Reading a nanobody interface on a hydrogenase maturation protease, one round at a time

The target is a bacterial hydrogenase maturation protease, possibly just one domain of it: MTSNATPFTVQLRSDGYLVLPVSLAQRFFPADTLLAMPRGNELWLLPTRGPGGGGLLLKQRNPAGDRSVLVREVLHDDGPTGDLPAFWDDERGALRVALVPASSMTTQMTTHSFTDIS
The binder is a nanobody of 117 residues, and this is the starting design: QVQLQESGGGLVQPGGSLRLSCAASGSIFSISVMGWYRQAPGKQRELVAAIVTSGSAYYADSVKGRFTISRDNAKNTVYLQMNSLKPEDTAVYYCTANFRGDLENYWGQGTQVTVSS

The two are predicted to dock like this:
Amino acid sequence: MTSNATPFTVQLRSDGYLVLPVSLAQRFFPADTLLAMPRGNELWLLPTRGPGGGGLLLKQRNPAGDRSVLVREVLHDDGPTGDLPAFWDDERGALRVALVPASSMTTQMTTHSFTDIS
Amino acid sequence: QVQLQESGGGLVQPGGSLRLSCAASGSIFSISVMGWYRQAPGKQRELVAAIVTSGSAYYADSVKGRFTISRDNAKNTVYLQMNSLKPEDTAVYYCTANFRGDLENYWGQGTQVTVSS
């Protein structure tokens, strides 16, 4: 685990697009391409050298410059959506996104993440 | 612009439990993720757990099933419930917070957790 891992927030939309804030995309995916690999309860995003190097293309999706990438084919159709925590793994060269369903908040009742961890 | 204050550390026997708290103050409206790092003597900091505003959470493999992160958005406070503590959990635990899209995060001063017979 890297000592400089900063937790971030990314958004997985219900239409299968992963949305990265512009700053994360520019910092970690400067060639606007990546490989997306499911690993357990995570999605690993590895930067690639550009369109000729394979991988998925990041597209600008709003005036702020946020990027999006379609990850539906590597994810379960019924997986979690919404804001998800992520962090950069220096050792592995990947942005790691947690794909765990939203856990109970103090104002909401849900038991799924409570019972799935053990 | 954001201040983080940890509490709840201490000395506990193996198998025991502690609950850490971290209160955020200042310009906190846009905090999108909070979390806990730990650093043992002579080691680098490692991410232990993180939680976004909606309640989705990450846990390091070494603490899954034993630690639970939660947040009270009304109080801008994050908690780390630590059960079944082991000597290797001994470390200074730091609260951290970040705004959406920022590459730099805020840090608390740390609270010591010591698990020892």

Residues are numbered sequentially along each chain as shown, not by an antibody scheme. All structures and outcomes here are computed: binding was estimated from predicted interfaces, and nobody has measured it.

The modelled site combines three parts of the target: the stretch near its start (T2 to F8, and T9), a helical patch (S23, L24, R27), and a strand region around D83, L84, P85 and F87. In the starting design, the binder's CDR1 residues S32 and V33 meet T9, P7 and F8. V52 and Y58 in CDR2 cover the D83 to F87 region. In CDR3, R100 forms a salt bridge with D83, G101 and L103 meet the helical patch, and N98 and N105 hold P7 and T6. Each round below changes the best design so far, called the reference.

1. Round 1 was G101T, in CDR3. The verdict on G101T is reduced predicted binding, so the starting design stayed the reference. G101 had offered a backbone hydrogen bond to the target's S23. With threonine there, that bond was gone, only slight contact with S23 remained, and the modelled pose shifted. Glycine has no side chain, so the likely problem is the added bulk in a tight spot.

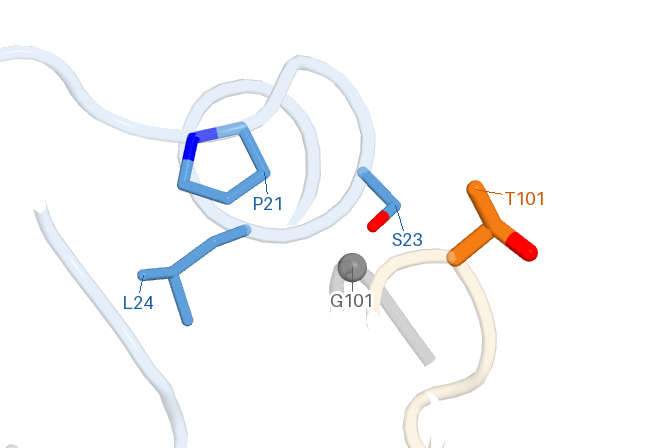
Close-up of G101T near target residues P21, S23 and L24, with the old side chain in gray, the new one in orange and the target in blue. Only one of the repeated predictions is pictured each time, with dashes for its possible hydrogen bonds; the text goes by what most predictions agree on, which may be fewer bonds.

2. Round 2 tested A57S, in CDR2. It is A57S that was being evaluated, and the resulting binder is predicted to be tighter than the reference, so it became the new one. A57 had lightly touched the target's P85, A98 and V100; S57 kept only the first two. Elsewhere, S32 lost a backbone hydrogen bond to T9, and V52 no longer packed on T9. These contacts do not explain the gain.

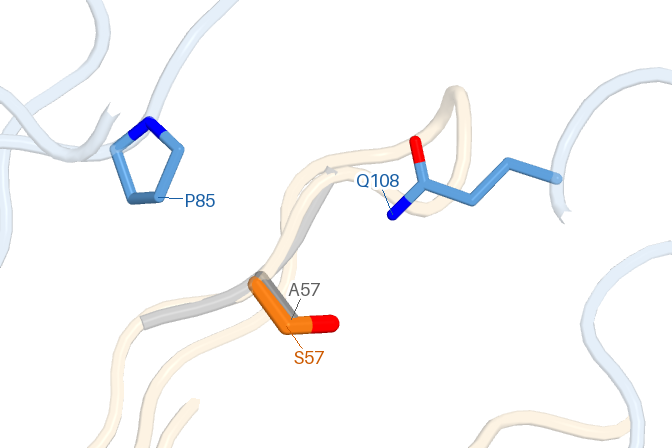
Close-up of A57S near target residues P85 and Q108.

3. Round 3 paired V52I in CDR2 with N105Y in CDR3. The V52I and N105Y variant was dropped: it is predicted to bind the target far worse. V52 had packed against D83, L84 and P85, while N105 had packed on T6. The model found no placement it could trust for the new pair, so there are no new contacts to read. Both replacements are larger than the originals, and crowding is a plausible cause, but this round cannot say which one did the harm.

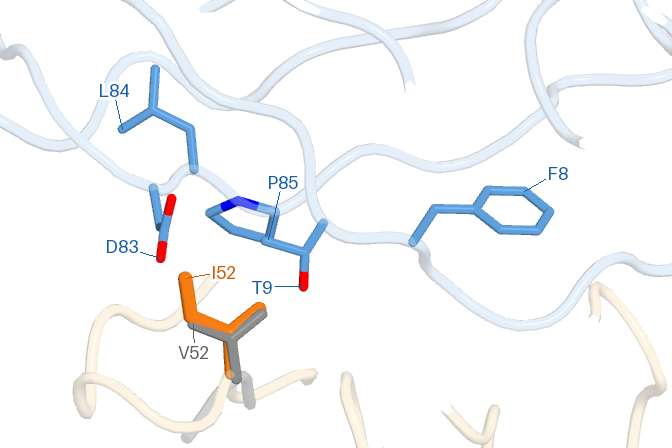
Close-up of V52I near target residues F8, T9, D83, L84 and P85.

4. Round 4 was N105T, a single change in CDR3. Its status: predicted affinity much diminished versus the reference, which stayed in place. N105 had rested against the target's T6. With threonine, the model again settled on no reliable pose. Threonine is shorter than asparagine and lacks its amide, so it may be unable to serve T6 in the same way.

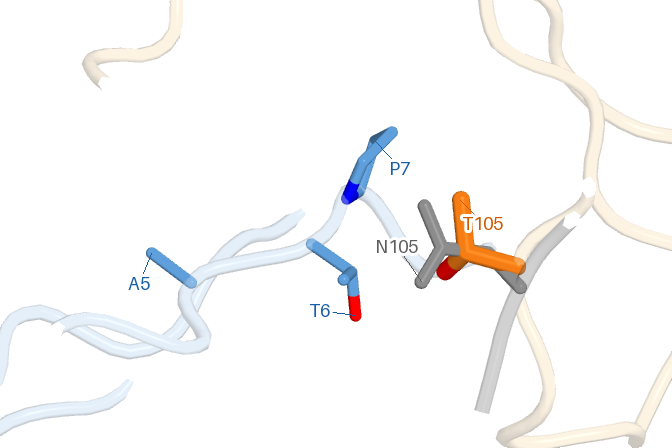
Close-up of N105T near target residues A5, T6 and P7.

5. Round 5 changed Y59H, at the end of CDR2. Standing against the reference, Y59H outperforms it in the predictions, and it was carried forward. Neither the tyrosine nor the histidine made steady contact with the target. The one gain listed was at a distance, where the framework residue L47 now packed on P7. The contacts at position 59 itself give no reason for the improvement.

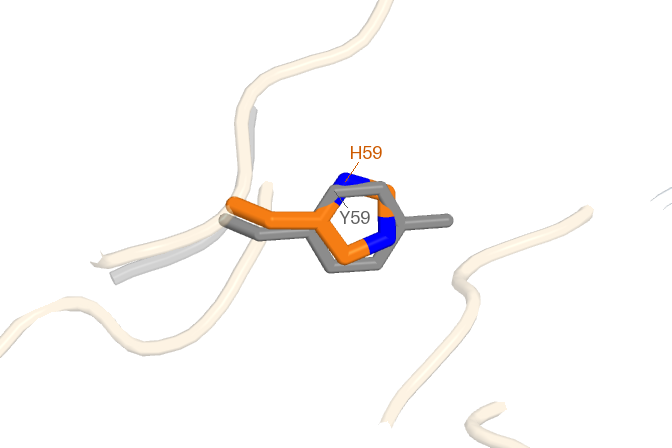
Close-up of Y59H, where no target residue is close enough to be drawn.

6. Round 6 was V33S, in CDR1. Per the model, binding after V33S moves downward relative to the reference, so valine stayed. V33 had packed on P7 and F8. S33 instead made a side-chain hydrogen bond to the backbone of P7. S32 and V52 regained contacts with T9, and S54 bonded to the backbone of D83, but Y58 lost P85, T96 lost P7, and L47 lost a backbone bond with N4. A small polar side chain probably makes a poor substitute for valine beside proline and phenylalanine.

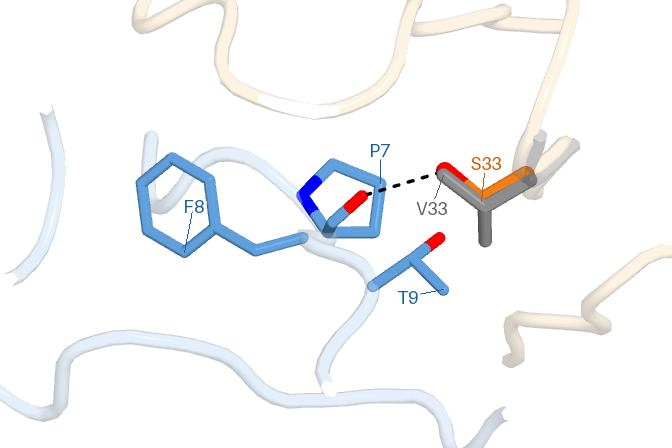
Close-up of V33S near target residues P7, F8 and T9.

7. Round 7 combined T96A and L103I, both in CDR3. The verdict on T96A with L103I is strongly reduced predicted binding, and the reference was kept. T96 had packed on P7; A96 made no steady contact. L103 had covered S23, L24 and R27; I103 kept S23 and picked up F8, but lost the other two. L47 and Y58 also lost contacts. The smaller alanine and the differently shaped isoleucine may both have cost packing, and the pair cannot be separated.

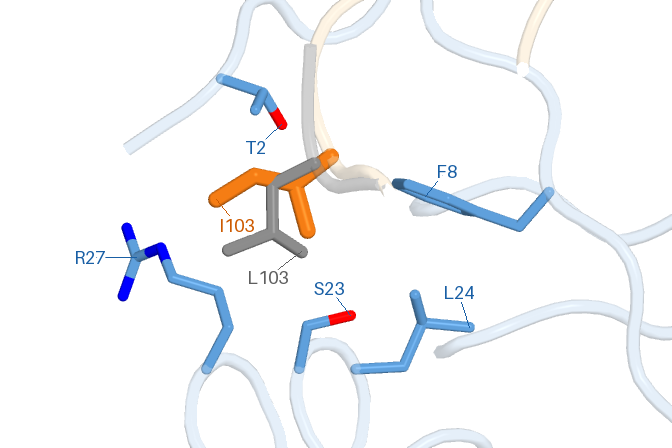
Close-up of L103I near target residues T2, F8, S23, L24 and R27.

8. Round 8 was R100E, in CDR3. It is R100E that was being evaluated, and the resulting binder is predicted to be far looser than the reference, which did not change. R100 had formed a salt bridge with the target's D83. E100 held no steady contact, and the pose shifted. S32, A50 and V52 gained some contacts near P7 and T9, while L47 let go of N4 and P7. The likely reason is charge: arginine attracts aspartate, whereas glutamate repels it.

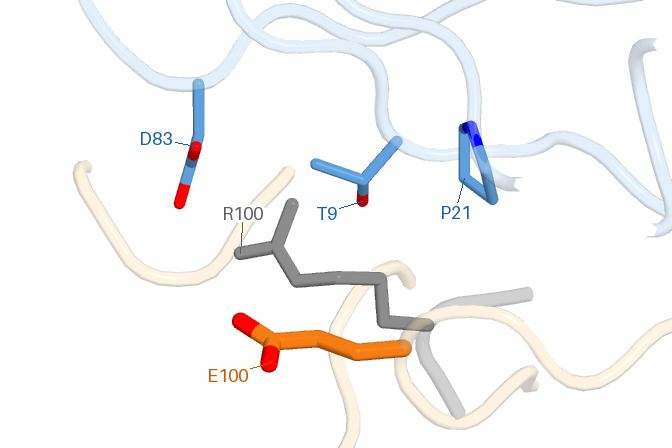
Close-up of R100E near target residues T9, P21 and D83.

9. Round 9 joined V33T in CDR1 to T96F in CDR3. The V33T and T96F variant was dropped, as it is predicted to bind far worse. V33 had packed on P7 and F8, but T33 made a hydrogen bond to T9 instead. F96 still packed on P7, as T96 had. Y58 lost its packing on P85, and L47 its backbone bond with N4. Giving up valine's greasy surface may have hurt, as it may have in V33S, though the bulky phenylalanine could share the blame.

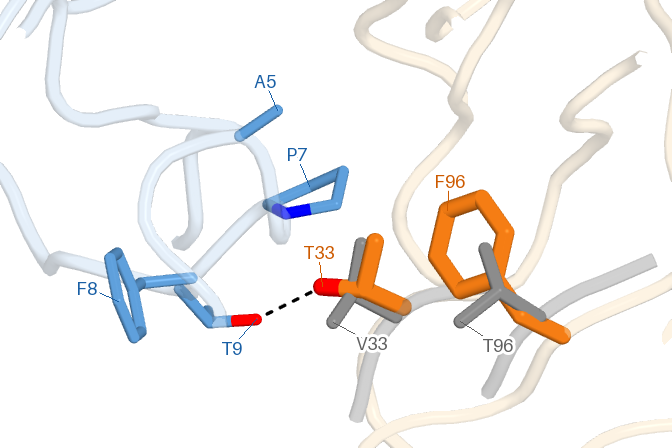
Close-up of V33T and T96F near target residues A5, P7, F8 and T9.

10. Round 10 paired S56N in CDR2 with D102N in CDR3. Their status: predicted affinity improved over the reference, and both were carried forward. S56 had only brushed the strand region. N56 made side-chain hydrogen bonds to the backbone of T81 and D83, and packed on L84. N102 touched F8, S23 and L24 as lightly as D102 had. N105 gained a hydrogen bond to T6, while L47 lost its backbone bond with N4. Asparagine's longer polar side chain may explain the new contacts at 56, but the two changes were never tested apart.

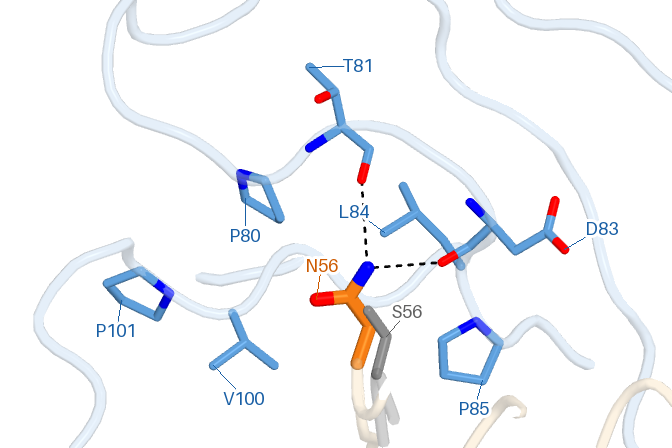
Close-up of S56N near target residues P80, T81, D83, L84, P85, V100 and P101.

11. Round 11 returned to CDR2 with V52L alone. Standing against the reference, V52L underperforms it by a wide margin in the predictions, and valine stayed. V52 had packed on D83, L84 and P85. With leucine, the model reached no dependable pose, so its contacts cannot be compared. Leucine is larger than valine, and the pocket may have no room for the extra bulk.

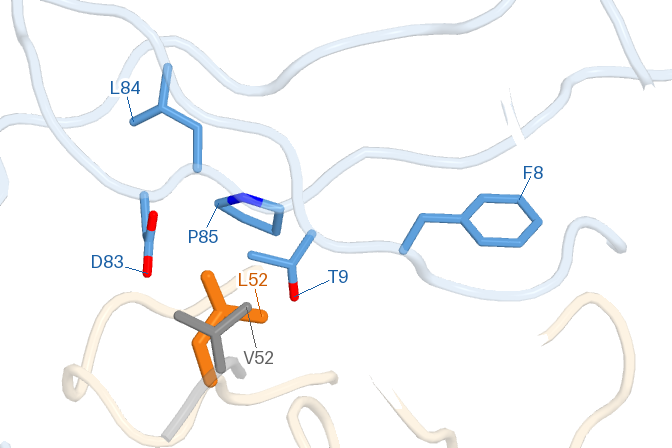
Close-up of V52L near target residues F8, T9, D83, L84 and P85.

12. Round 12 was S54A, also in CDR2. Per the model, binding after S54A moves neither up nor down relative to the reference, which kept its serine. S54 had made only slight contact with D83, and A54 made none that was steady. Nearby, N56 lost its hydrogen bonds to the backbone of T81 and D83. That loss might have been expected to lower the predicted affinity, so the contacts do not account for the level result.

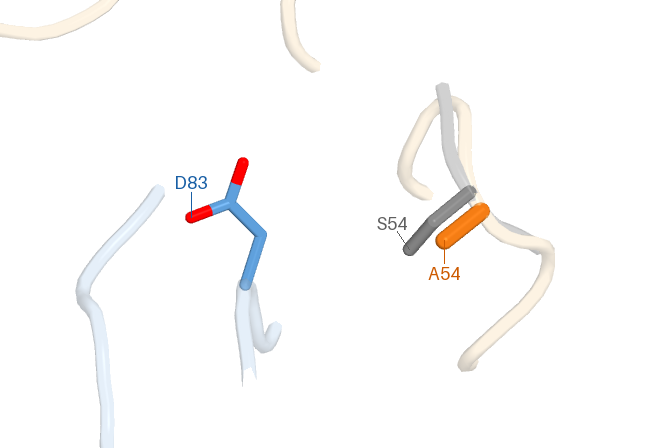
Close-up of S54A near target residue D83.

13. Round 13 was N102I, in CDR3. The verdict on N102I is strongly reduced predicted binding, so asparagine remained. N102 had lightly touched F8, S23 and L24; I102 touched only S23, and the pose shifted. N56 lost its bond to T81 and N105 its bond to T6, despite new contacts from S32, Y37 and L103. Swapping a polar side chain for a greasy one probably suits this spot badly.

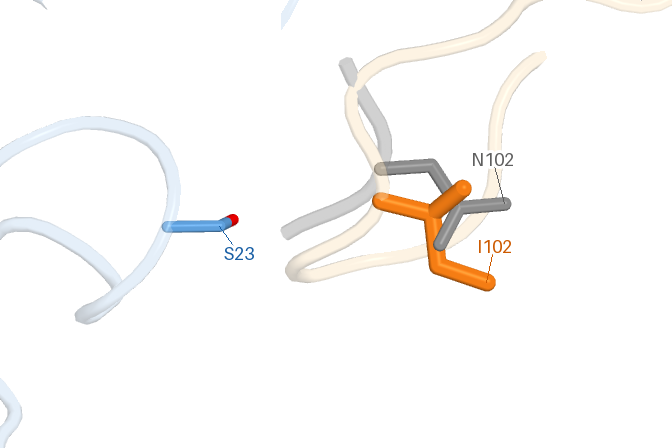
Close-up of N102I near target residue S23.

14. Round 14 was G101M, in CDR3. It is G101M that was being evaluated, and the resulting binder is predicted to be far looser than the reference, so glycine stayed. G101's backbone hydrogen bond to S23 disappeared, leaving M101 in slight contact with that residue. The pose shifted: Y37 gained contacts with A5, T6 and P7, while N56 lost its bond to T81. As with threonine, the added side chain is probably too big here.

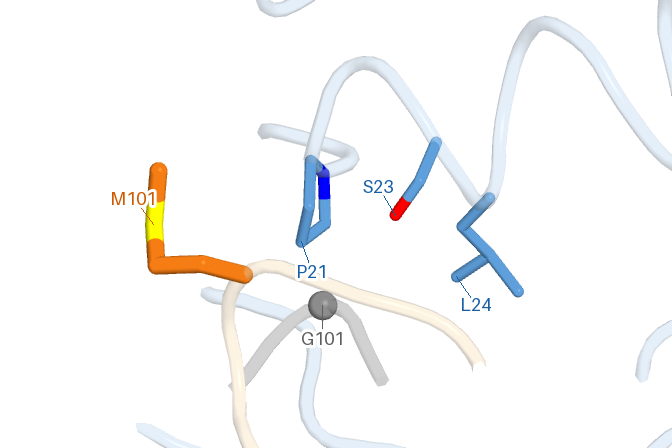
Close-up of G101M near target residues P21, S23 and L24.

15. Round 15 was S32G, in CDR1. The S32G variant was dropped, being predicted to bind the target worse. S32 had both packed on T9 and made a hydrogen bond to it. G32 kept only a backbone hydrogen bond to T9, and the pose shifted. A50, R100 and L103 gained packing, but N105 lost P7. The missing serine side chain is the likely cost.

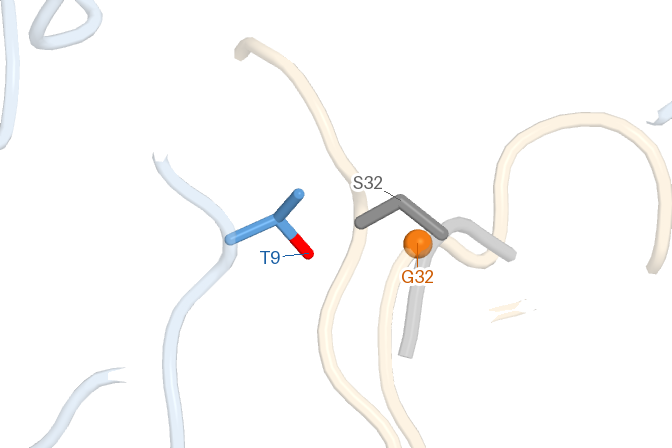
Close-up of S32G near target residue T9.

16. Round 16 combined N102H and N105Y, both in CDR3. Their status: predicted affinity much diminished versus the reference, which held. H102 still brushed F8 and S23, but not L24. N105 had bonded to T6 and packed on T6 and P7; Y105 only packed on T6. The pose shifted, T96 lost P7, and N56 lost its bond to T81. Tyrosine's bulk may be poorly tolerated at 105, though the histidine could also have contributed.

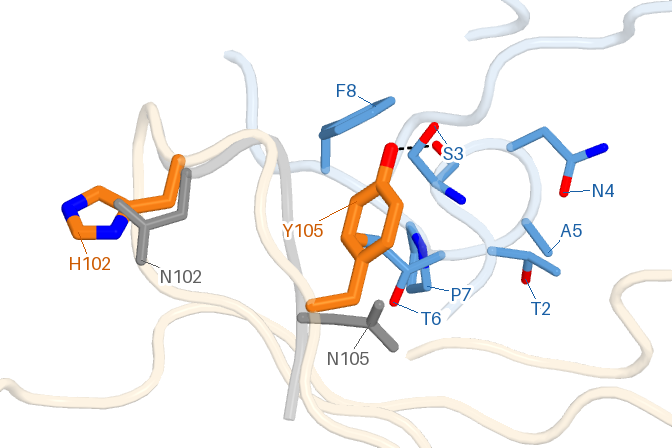
Close-up of N102H and N105Y near target residues T2, S3, N4, A5, T6, P7 and F8.

17. Round 17 paired V52A with S57I, both in CDR2. Standing against the reference, the pair underperforms it in the predictions, and neither change was kept. A52 still packed on D83 and P85 but lost L84. I57 gained packing and a backbone-to-backbone hydrogen bond with V100. The pose shifted and Y58 lost P85. Alanine is probably too small to fill valine's place, but the isoleucine's part is unknown.

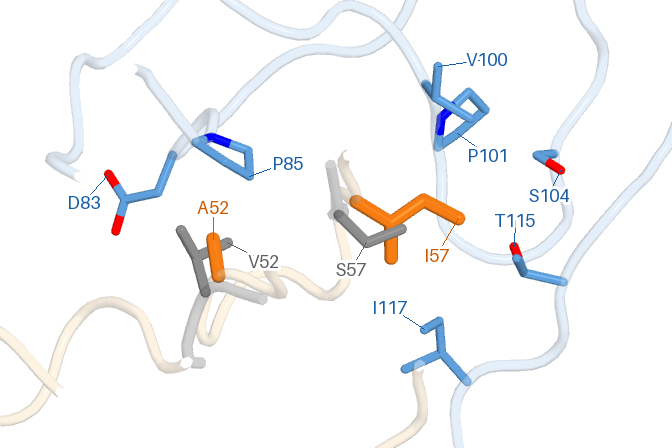
Close-up of V52A and S57I near target residues D83, P85, V100, P101, S104, T115 and I117.

The best design overall carries A57S, Y59H, S56N and D102N, and is predicted to bind far better than the start: QVQLQESGGGLVQPGGSLRLSCAASGSIFSISVMGWYRQAPGKQRELVAAIVTSGNSYHADSVKGRFTISRDNAKNTVYLQMNSLKPEDTAVYYCTANFRGNLENYWGQGTQVTVSS

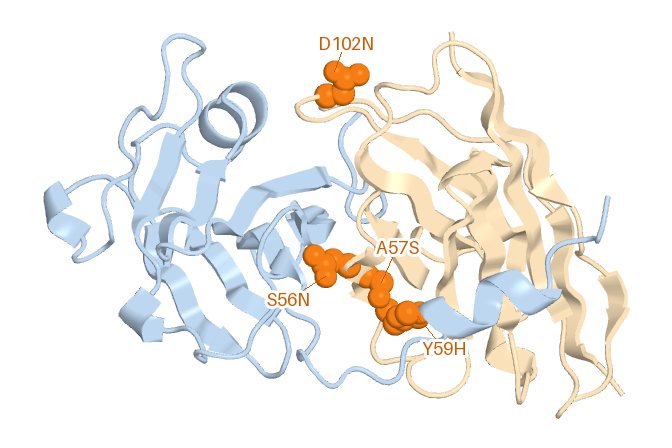
The whole final complex, with the target in pale blue, the binder in pale orange, and the side chains that differ from the start as orange spheres.

What does this target want from a binder? The predictions favor a medium-sized greasy side chain at 52, facing D83, L84 and P85: valine outdid leucine alone, and isoleucine and alanine in pairs. They favor valine at 33 too, against P7 and F8, where serine alone and threonine in a pair fared worse. Position 100 wants a positive charge for D83, and a negative one should be avoided.

Position 101 wants glycine, next to S23; both larger side chains lost out. Serine at 32 serves T9 better than glycine does. Asparagine at 105 suits T6, since threonine alone fared far worse, as did tyrosine in both its pairs. At 102, a greasy isoleucine is best avoided. Leucine at 103 and threonine at 96 look worth keeping, but they were only changed in company.

Asparagine at 56 is promising for reaching the backbone of T81 and D83, though its gain came together with D102N. Serine at 57 and histidine at 59 were each favored alone, for reasons the contacts do not show. Position 54 seems tolerant, at least of alanine.